# Minibinder variants against Rop-like protein

Target, Rop-like protein: MSDEAQDQKKALAKLKRKATEIAGQIHDIVEDSLWTDYGQLPELSAKLVSACKEVDEFKSNNPVA

Starting binder: STRKLIKKIGKKLSKDDIEKIVKIYNKLVNGEEEDEGVNPNEDPDEVGRKLLIKFGKKNGVPEKDIKAVLKARPIINILKIIKKV

Structure prediction before any mutation:
């Protein structure tokens, strides 16, 4: 695998991990602290959507990744 | 809850073991320190899971509990929760 393709694969994985961290925060609220922390969900959901859009944009700009 | 199970596992691990797992995981994710016995092409998530199993067993965590949290949550979520314990 070329060094460029490997770097692109790692960059995509990093963006996916960013989204997964945010999803984990939402998971924690829904599972354990819904009745105290639901007010955080609008902001967390917006951050998650933005992180997912970064993944989509990377895939569009780097179709081999 | 899966967060409670993860915290229970984290409390059984030493602070030094937690820091070692998290440091190795983060270095693999960032592509750092590729020559310290860690293959830079290894999947960081698989390495993180293997390290959690290794250090969990070392500290007497039931294998059932380790497998349950690994099945329920991505390793990055597990490590983030454990690091904050």

All structures and outcomes here come from computational prediction, and none has been confirmed by experiment.

## 1. R3V/R73D

Binder R3 and R73 both form salt bridges with target D28. R73 also rests against target H27 and hydrogen-bonds to the backbone of G24. Predicted binding is greatly reduced, and the starting design remains the current lead. The candidate has no reliable placement. Removing both positive charges and putting an acid near D28 probably turns attraction into repulsion, though the two effects cannot be separated.

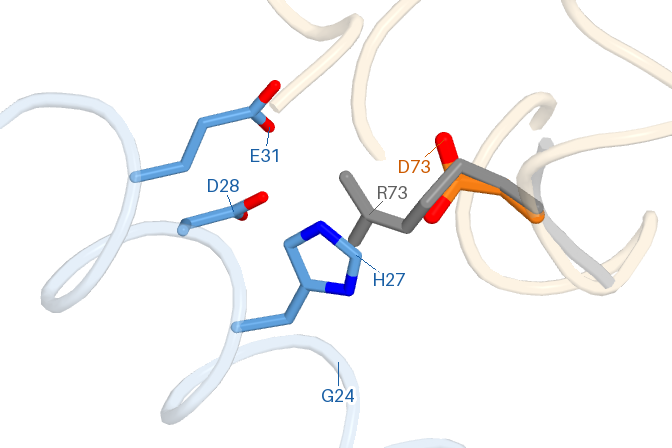
R73D laid onto the earlier design's pose, with the old side chain gray, the new one orange and target G24, H27, D28 and E31 blue. Only one of the repeated predictions is pictured each time, with dashes for its possible hydrogen bonds; the text counts only contacts that most of the models share.

## 2. R73Q

Glutamine replaces the binder arginine that reaches target G24, H27 and D28. This substitution sharply reduces predicted binding and leaves the binding mode uncertain. Glutamine can hydrogen-bond but is shorter and neutral, which suggests that polarity cannot stand in for arginine's reach and charge.

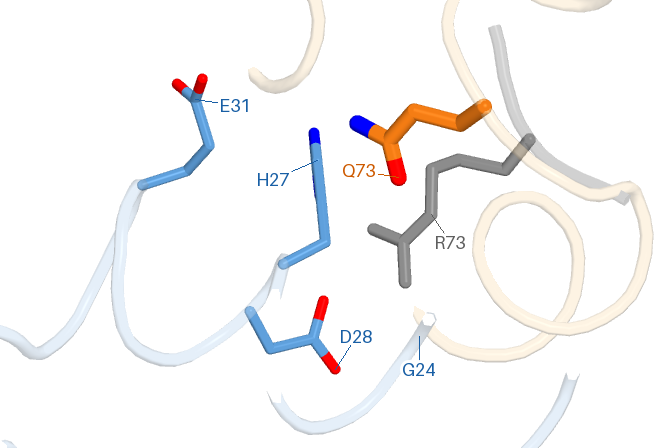
R73Q beside target G24, H27, D28 and E31.

## 3. N30V/R73L

Binder N30, in helix 2, only grazes target K14, while R73 engages target G24, H27 and D28. Predicted binding is again much reduced, with no dependable pose. Leucine offers packing but no salt bridge or side-chain hydrogen bond, a plausible cause, although the share due to N30V is unknown.

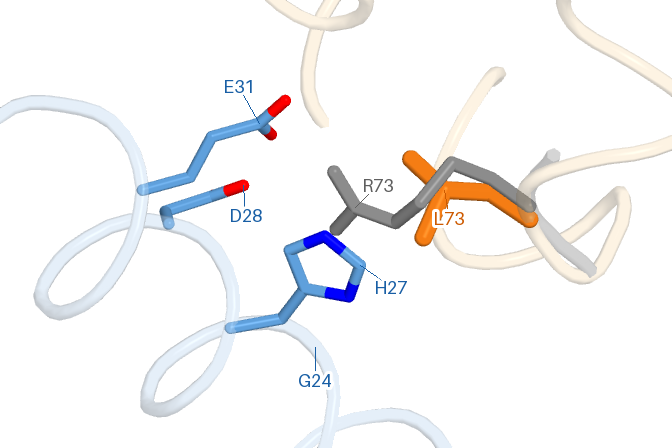
R73L laid onto the earlier pose, with target G24, H27, D28 and E31.

## 4. I76R

Binder I76, in helix 5, lies against target R17, T20 and E21. With arginine here, predicted binding is severely reduced, and the complex is no longer well defined. Isoleucine probably fits against the nonpolar portions of these side chains, where a long cation could be crowded and repelled by R17.

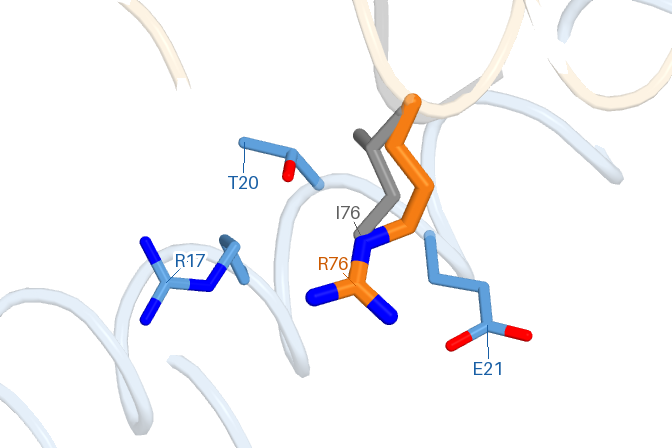
I76R with target R17, T20 and E21.

## 5. D45E

Binder D45, in helix 3, forms a salt bridge with target R17. Glutamate keeps the charge and adds a methylene group. Predicted binding is greatly reduced, and no trustworthy arrangement emerges. The pairing may depend on aspartate's shorter reach, since the same charge is not enough.

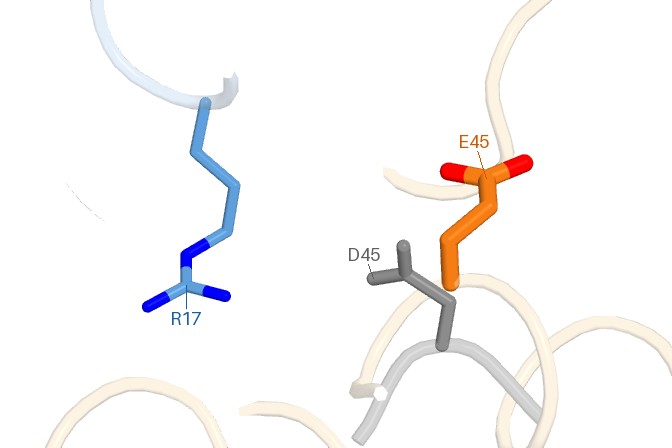
D45E beside target R17.

## 6. E34D

Binder E34 sits in a loop and has no lasting contact with the target. Predicted binding is essentially unchanged, so the current lead keeps E34. Aspartate finds no steady partner either, which likely explains why shortening this acid matters so little.

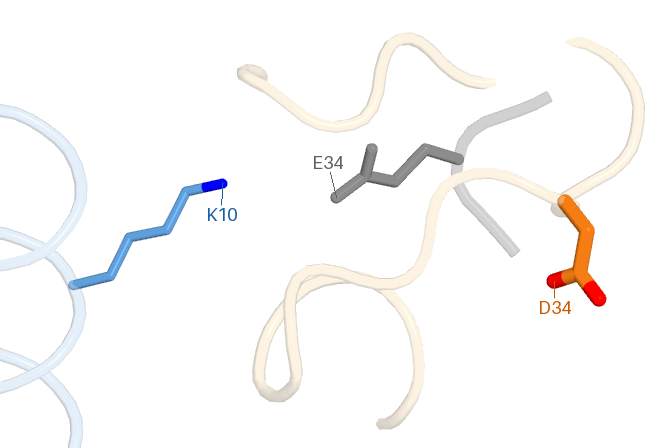
E34D with target K10.

## 7. R73Y/N77V

Binder R73 contacts target G24, H27 and D28, and binder N77, in helix 5, hydrogen-bonds to the backbone of target T20. The pair strongly reduces predicted binding, leaving the binder without a clear placement. Tyrosine lacks the charge and valine the amide, so either lost polar interaction could be responsible.

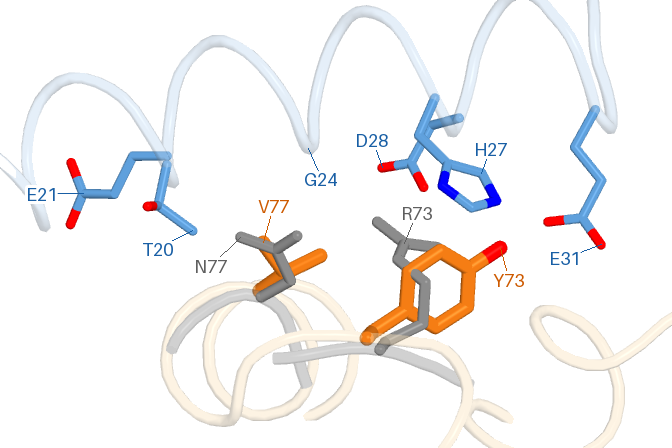
R73Y/N77V laid onto the earlier pose, with target T20, E21, G24, H27, D28 and E31.

## 8. K4A/I76V

Binder K4, in helix 1, brushes target D32, and I76 sits against target R17, T20 and E21. Predicted binding is improved, and this candidate becomes the current lead. A4 has no stable contact, while V76 retains isoleucine's partners. Binder Y25, already hydrogen-bonded to target R17, now packs against it too. The smaller valine may let its neighbors settle closer, but neither substitution is tested alone.

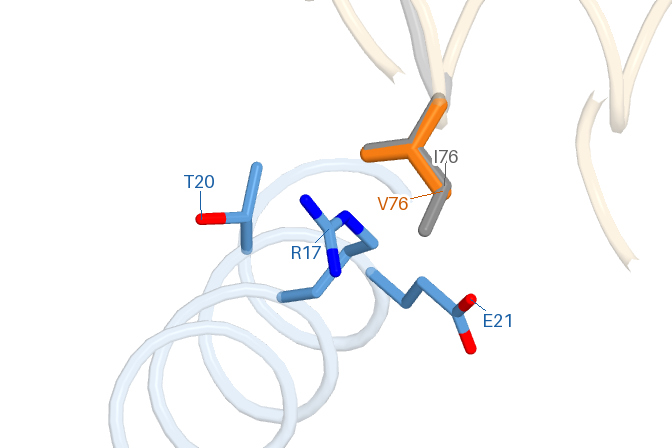
I76V with target R17, T20 and E21.

## 9. I81R

Binder I81, in helix 5, makes only marginal contact with target D28. Predicted binding is heavily reduced by arginine, and the pose becomes unreliable. So faint a contact does not explain the loss. Isoleucine may support the binder's own fold, or a new cation may disturb the binder arginines already at D28.

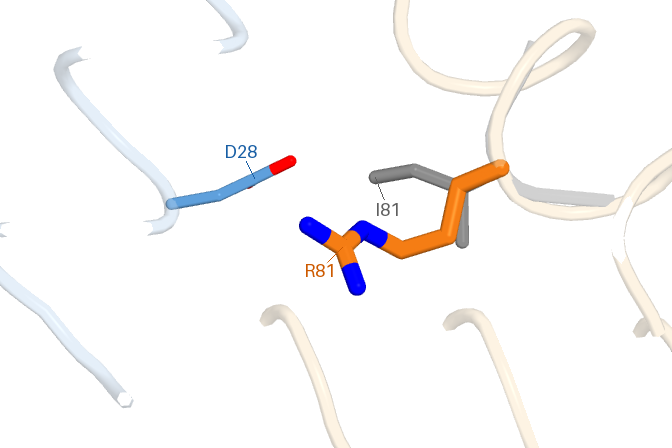
I81R laid onto the earlier pose, beside target D28.

## 10. R3N/R73H

In the current lead, R3 pairs with target D28 and leans on D32, while R73 meets target G24, H27 and D28. The candidate shows greatly reduced predicted binding and no settled pose. Asparagine is neutral and histidine mostly so, and both are shorter than arginine, probably leaving D28 without a charged partner.

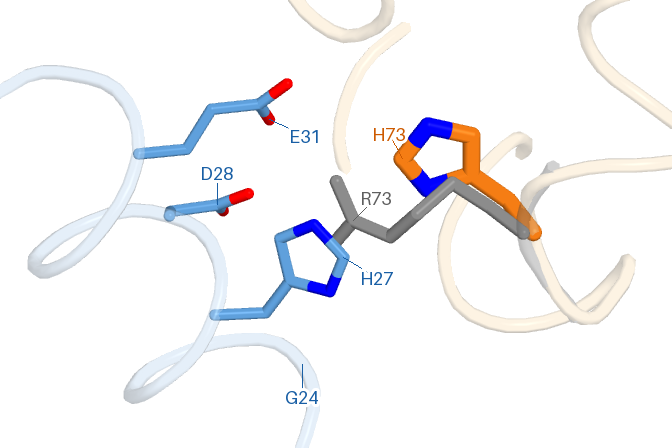
R73H laid onto the earlier pose, with target G24, H27, D28 and E31.

## 11. T2K/V29W

Binder T2 packs against target E31 and hydrogen-bonds to it through both backbone and side chain. Binder V29, in helix 2, touches target K14 and R17. Predicted binding is reduced.

K2 keeps only the backbone bond. W29 spreads over target A13, K14 and R17, with a backbone hydrogen bond to K14. Binder R3 gains a salt bridge to target D32, and binder N26 and R73 gain hydrogen bonds to target R17 and H27, respectively. However, R17 loses its packing with binder Y25 and its salt bridge with D45. The losses around E31 and R17 seem to outweigh the gains.

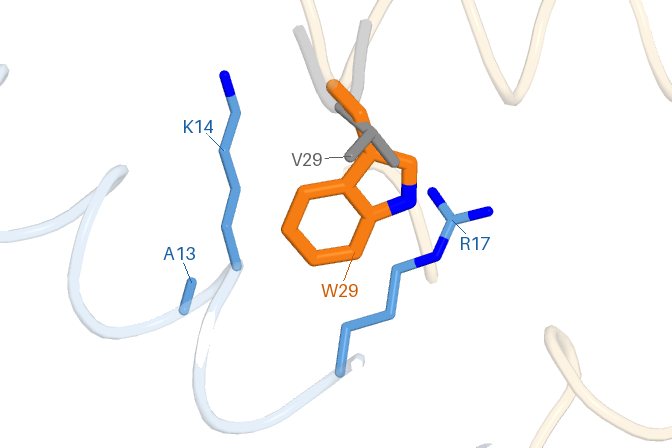
V29W with target A13, K14 and R17.

## 12. R73A

Alanine trims away the binder side chain that spans target G24, H27 and D28. Predicted binding is drastically reduced, with no credible docking. A methyl group is unlikely to clash, so the loss points to arginine's own interactions as what matters.

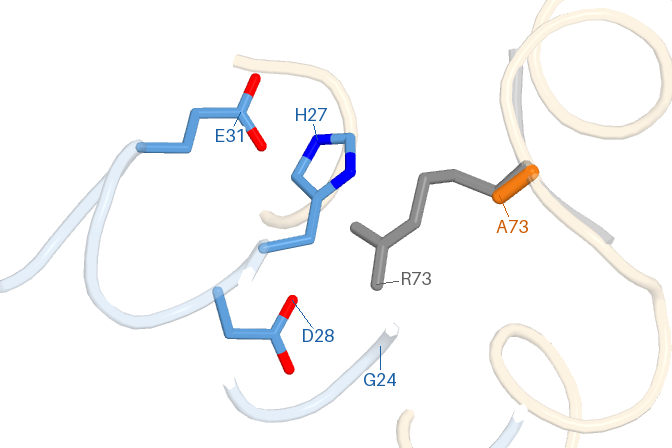
R73A laid onto the earlier pose, with target G24, H27, D28 and E31.

## 13. S1H

The binder's N-terminal S1 touches target E31 and hydrogen-bonds to D32. Histidine reduces predicted binding, and the placement becomes uncertain. Its ring may fit less easily beside these acids than serine's small hydroxyl.

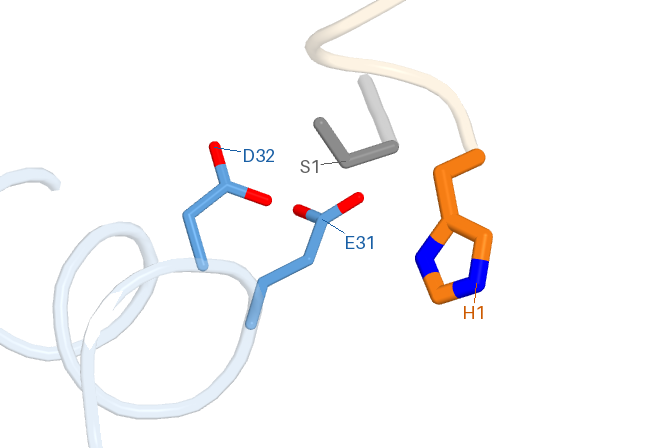
S1H beside target E31 and D32.

## 14. R73Y

Tyrosine replaces the binder arginine facing target G24, H27 and D28, this time with binder N77 intact. Predicted binding is greatly reduced, and no clear binding mode remains. R73Y is therefore damaging without N77V. An aromatic ring and a hydroxyl apparently cannot replace the charged guanidinium group.

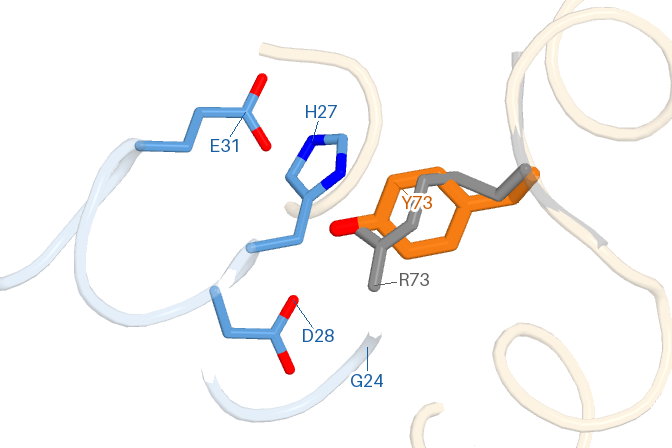
R73Y laid onto the earlier pose, with target G24, H27, D28 and E31.

## 15. S1N

Binder S1, which lies against target E31 and hydrogen-bonds to D32, becomes asparagine. Predicted binding is reduced. N1 makes the same kinds of contact, so the contacts do not account for the drop. Together with S1H, the result suggests a preference for a very small residue here.

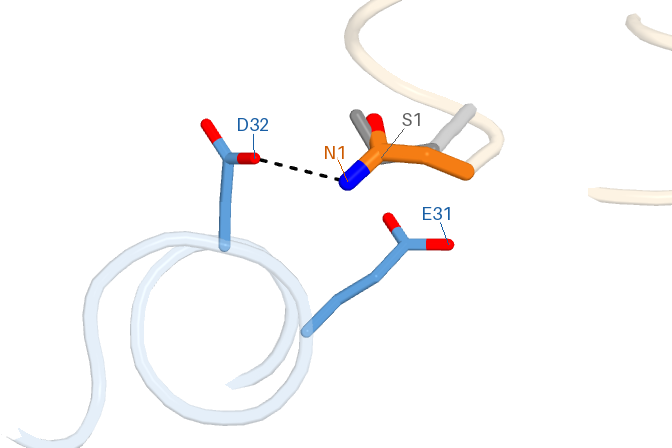
S1N beside target E31 and D32.

## 16. T2K

Binder T2, at the start of helix 1, holds target E31 through packing and hydrogen bonds. Lysine alone sharply reduces predicted binding and gives no reliable pose. Although lysine complements the charge of E31, threonine's short, well-placed hydroxyl seems to matter more. The milder loss in candidate 11 suggests that V29W partly offsets this substitution.

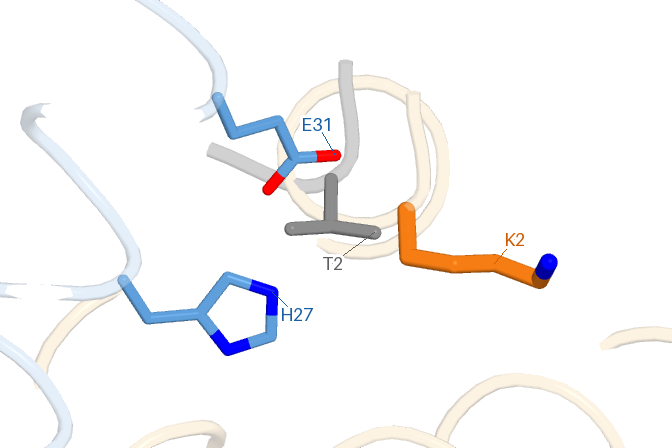
T2K with target H27 and E31.

## 17. K80N

Binder K80, in helix 5, only skims target E21 and Q25. Predicted binding is greatly improved, and K80N joins K4A/I76V in the current lead. N80 hydrogen-bonds to E21, while binder R3 stops packing against target D32. The short amide probably meets E21 at a suitable distance, whereas the flexible lysine makes no firm contact despite its favorable charge.

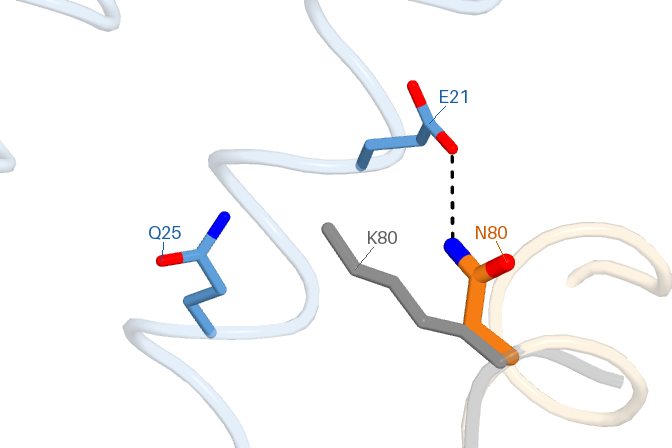
K80N with target E21 and Q25.

## 18. R3K/V29A

In the current lead, R3 rests against target D28 and V29 against target R17. The pair improves predicted binding, and both substitutions are carried forward. K3 preserves the positive charge and the packing on D28. A29 still touches R17 and adds a backbone hydrogen bond to it. Alanine may give R17 room to approach the binder's main chain, though the gain cannot be assigned to either substitution.

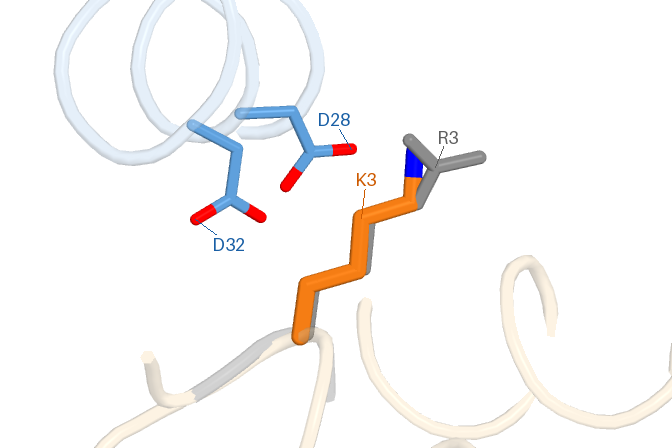
R3K with target D28 and D32.

## 19. K3L/N77V

Binder K3 lies against target D28, and N77 hydrogen-bonds to the backbone of target T20. Predicted binding is greatly reduced, so the current lead stands. L3 packs against target D28 and D32, and V77 against target T20 and G24, but the hydrogen bond to T20 is gone. Target E31 also loses its packing with binder S1 and T2 and its side-chain hydrogen bond from T2. Nonpolar contact seems a poor trade for these interactions, although each substitution's share is unresolved.

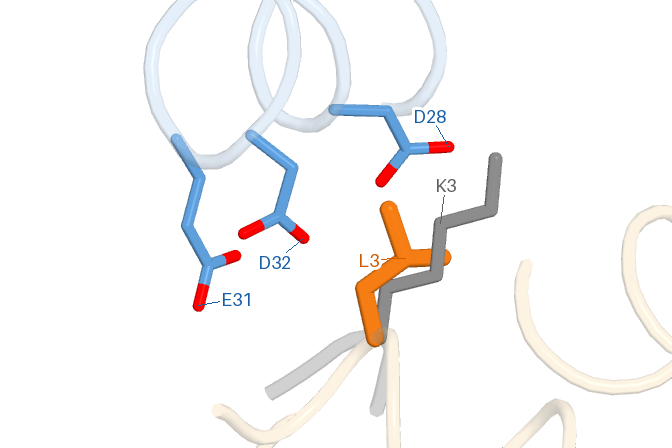
K3L with target D28, E31 and D32.

## What the predictions favor

The best design overall is candidate 18, carrying R3K/K4A/V29A/I76V/K80N. Its predicted binding is greatly improved over the start, and its interface is modelled with confidence.

Final binder: STKALIKKIGKKLSKDDIEKIVKIYNKLANGEEEDEGVNPNEDPDEVGRKLLIKFGKKNGVPEKDIKAVLKARPIVNILNIIKKV

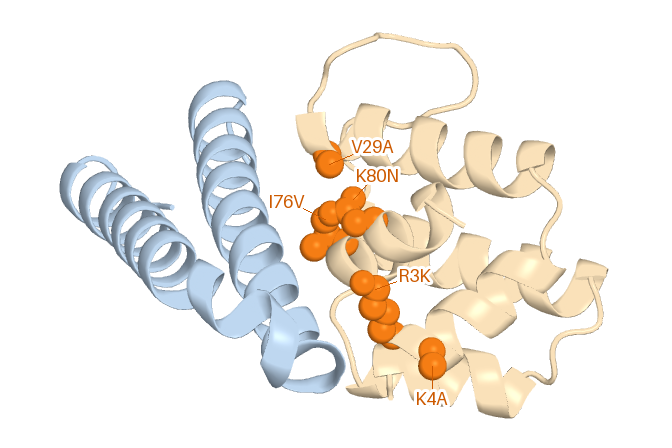
The final complex, with the target pale blue, the binder pale orange and the side chains that differ from the start as orange spheres.

The predictions favor a binder that meets this charged helical surface with closely fitted polar groups. The clearest preference is for arginine at binder position 73, joining the backbone of target G24, the side chain of H27 and the charge of D28. Every replacement tried, alone or paired, greatly reduces predicted binding. Nearby, target E31 and D32 favor the small hydroxyl residues S1 and T2 of the binder. Position 3 accommodates arginine or lysine beside target D28, while neutral residues there appear only in unfavorable pairs.

Around target R17, T20 and E21, the favored design uses compact side chains for packing: A29, P74 and V76. Binder Y25 hydrogen-bonds to R17, and D45 supplies a salt bridge for which aspartate is preferred to glutamate. The short amides of binder N77 and N80 bond to the T20 backbone and to E21, respectively, and binder P40 adds a backbone hydrogen bond to target K10.

The predictions argue against larger residues at binder position 1, lysine at 2, arginine at 76 or 81, and hydrophobic replacements at 3 and 77 together. A nearby target acid is not reason enough to add a long cation, because side-chain length and hydrogen-bond geometry appear to matter as much as charge.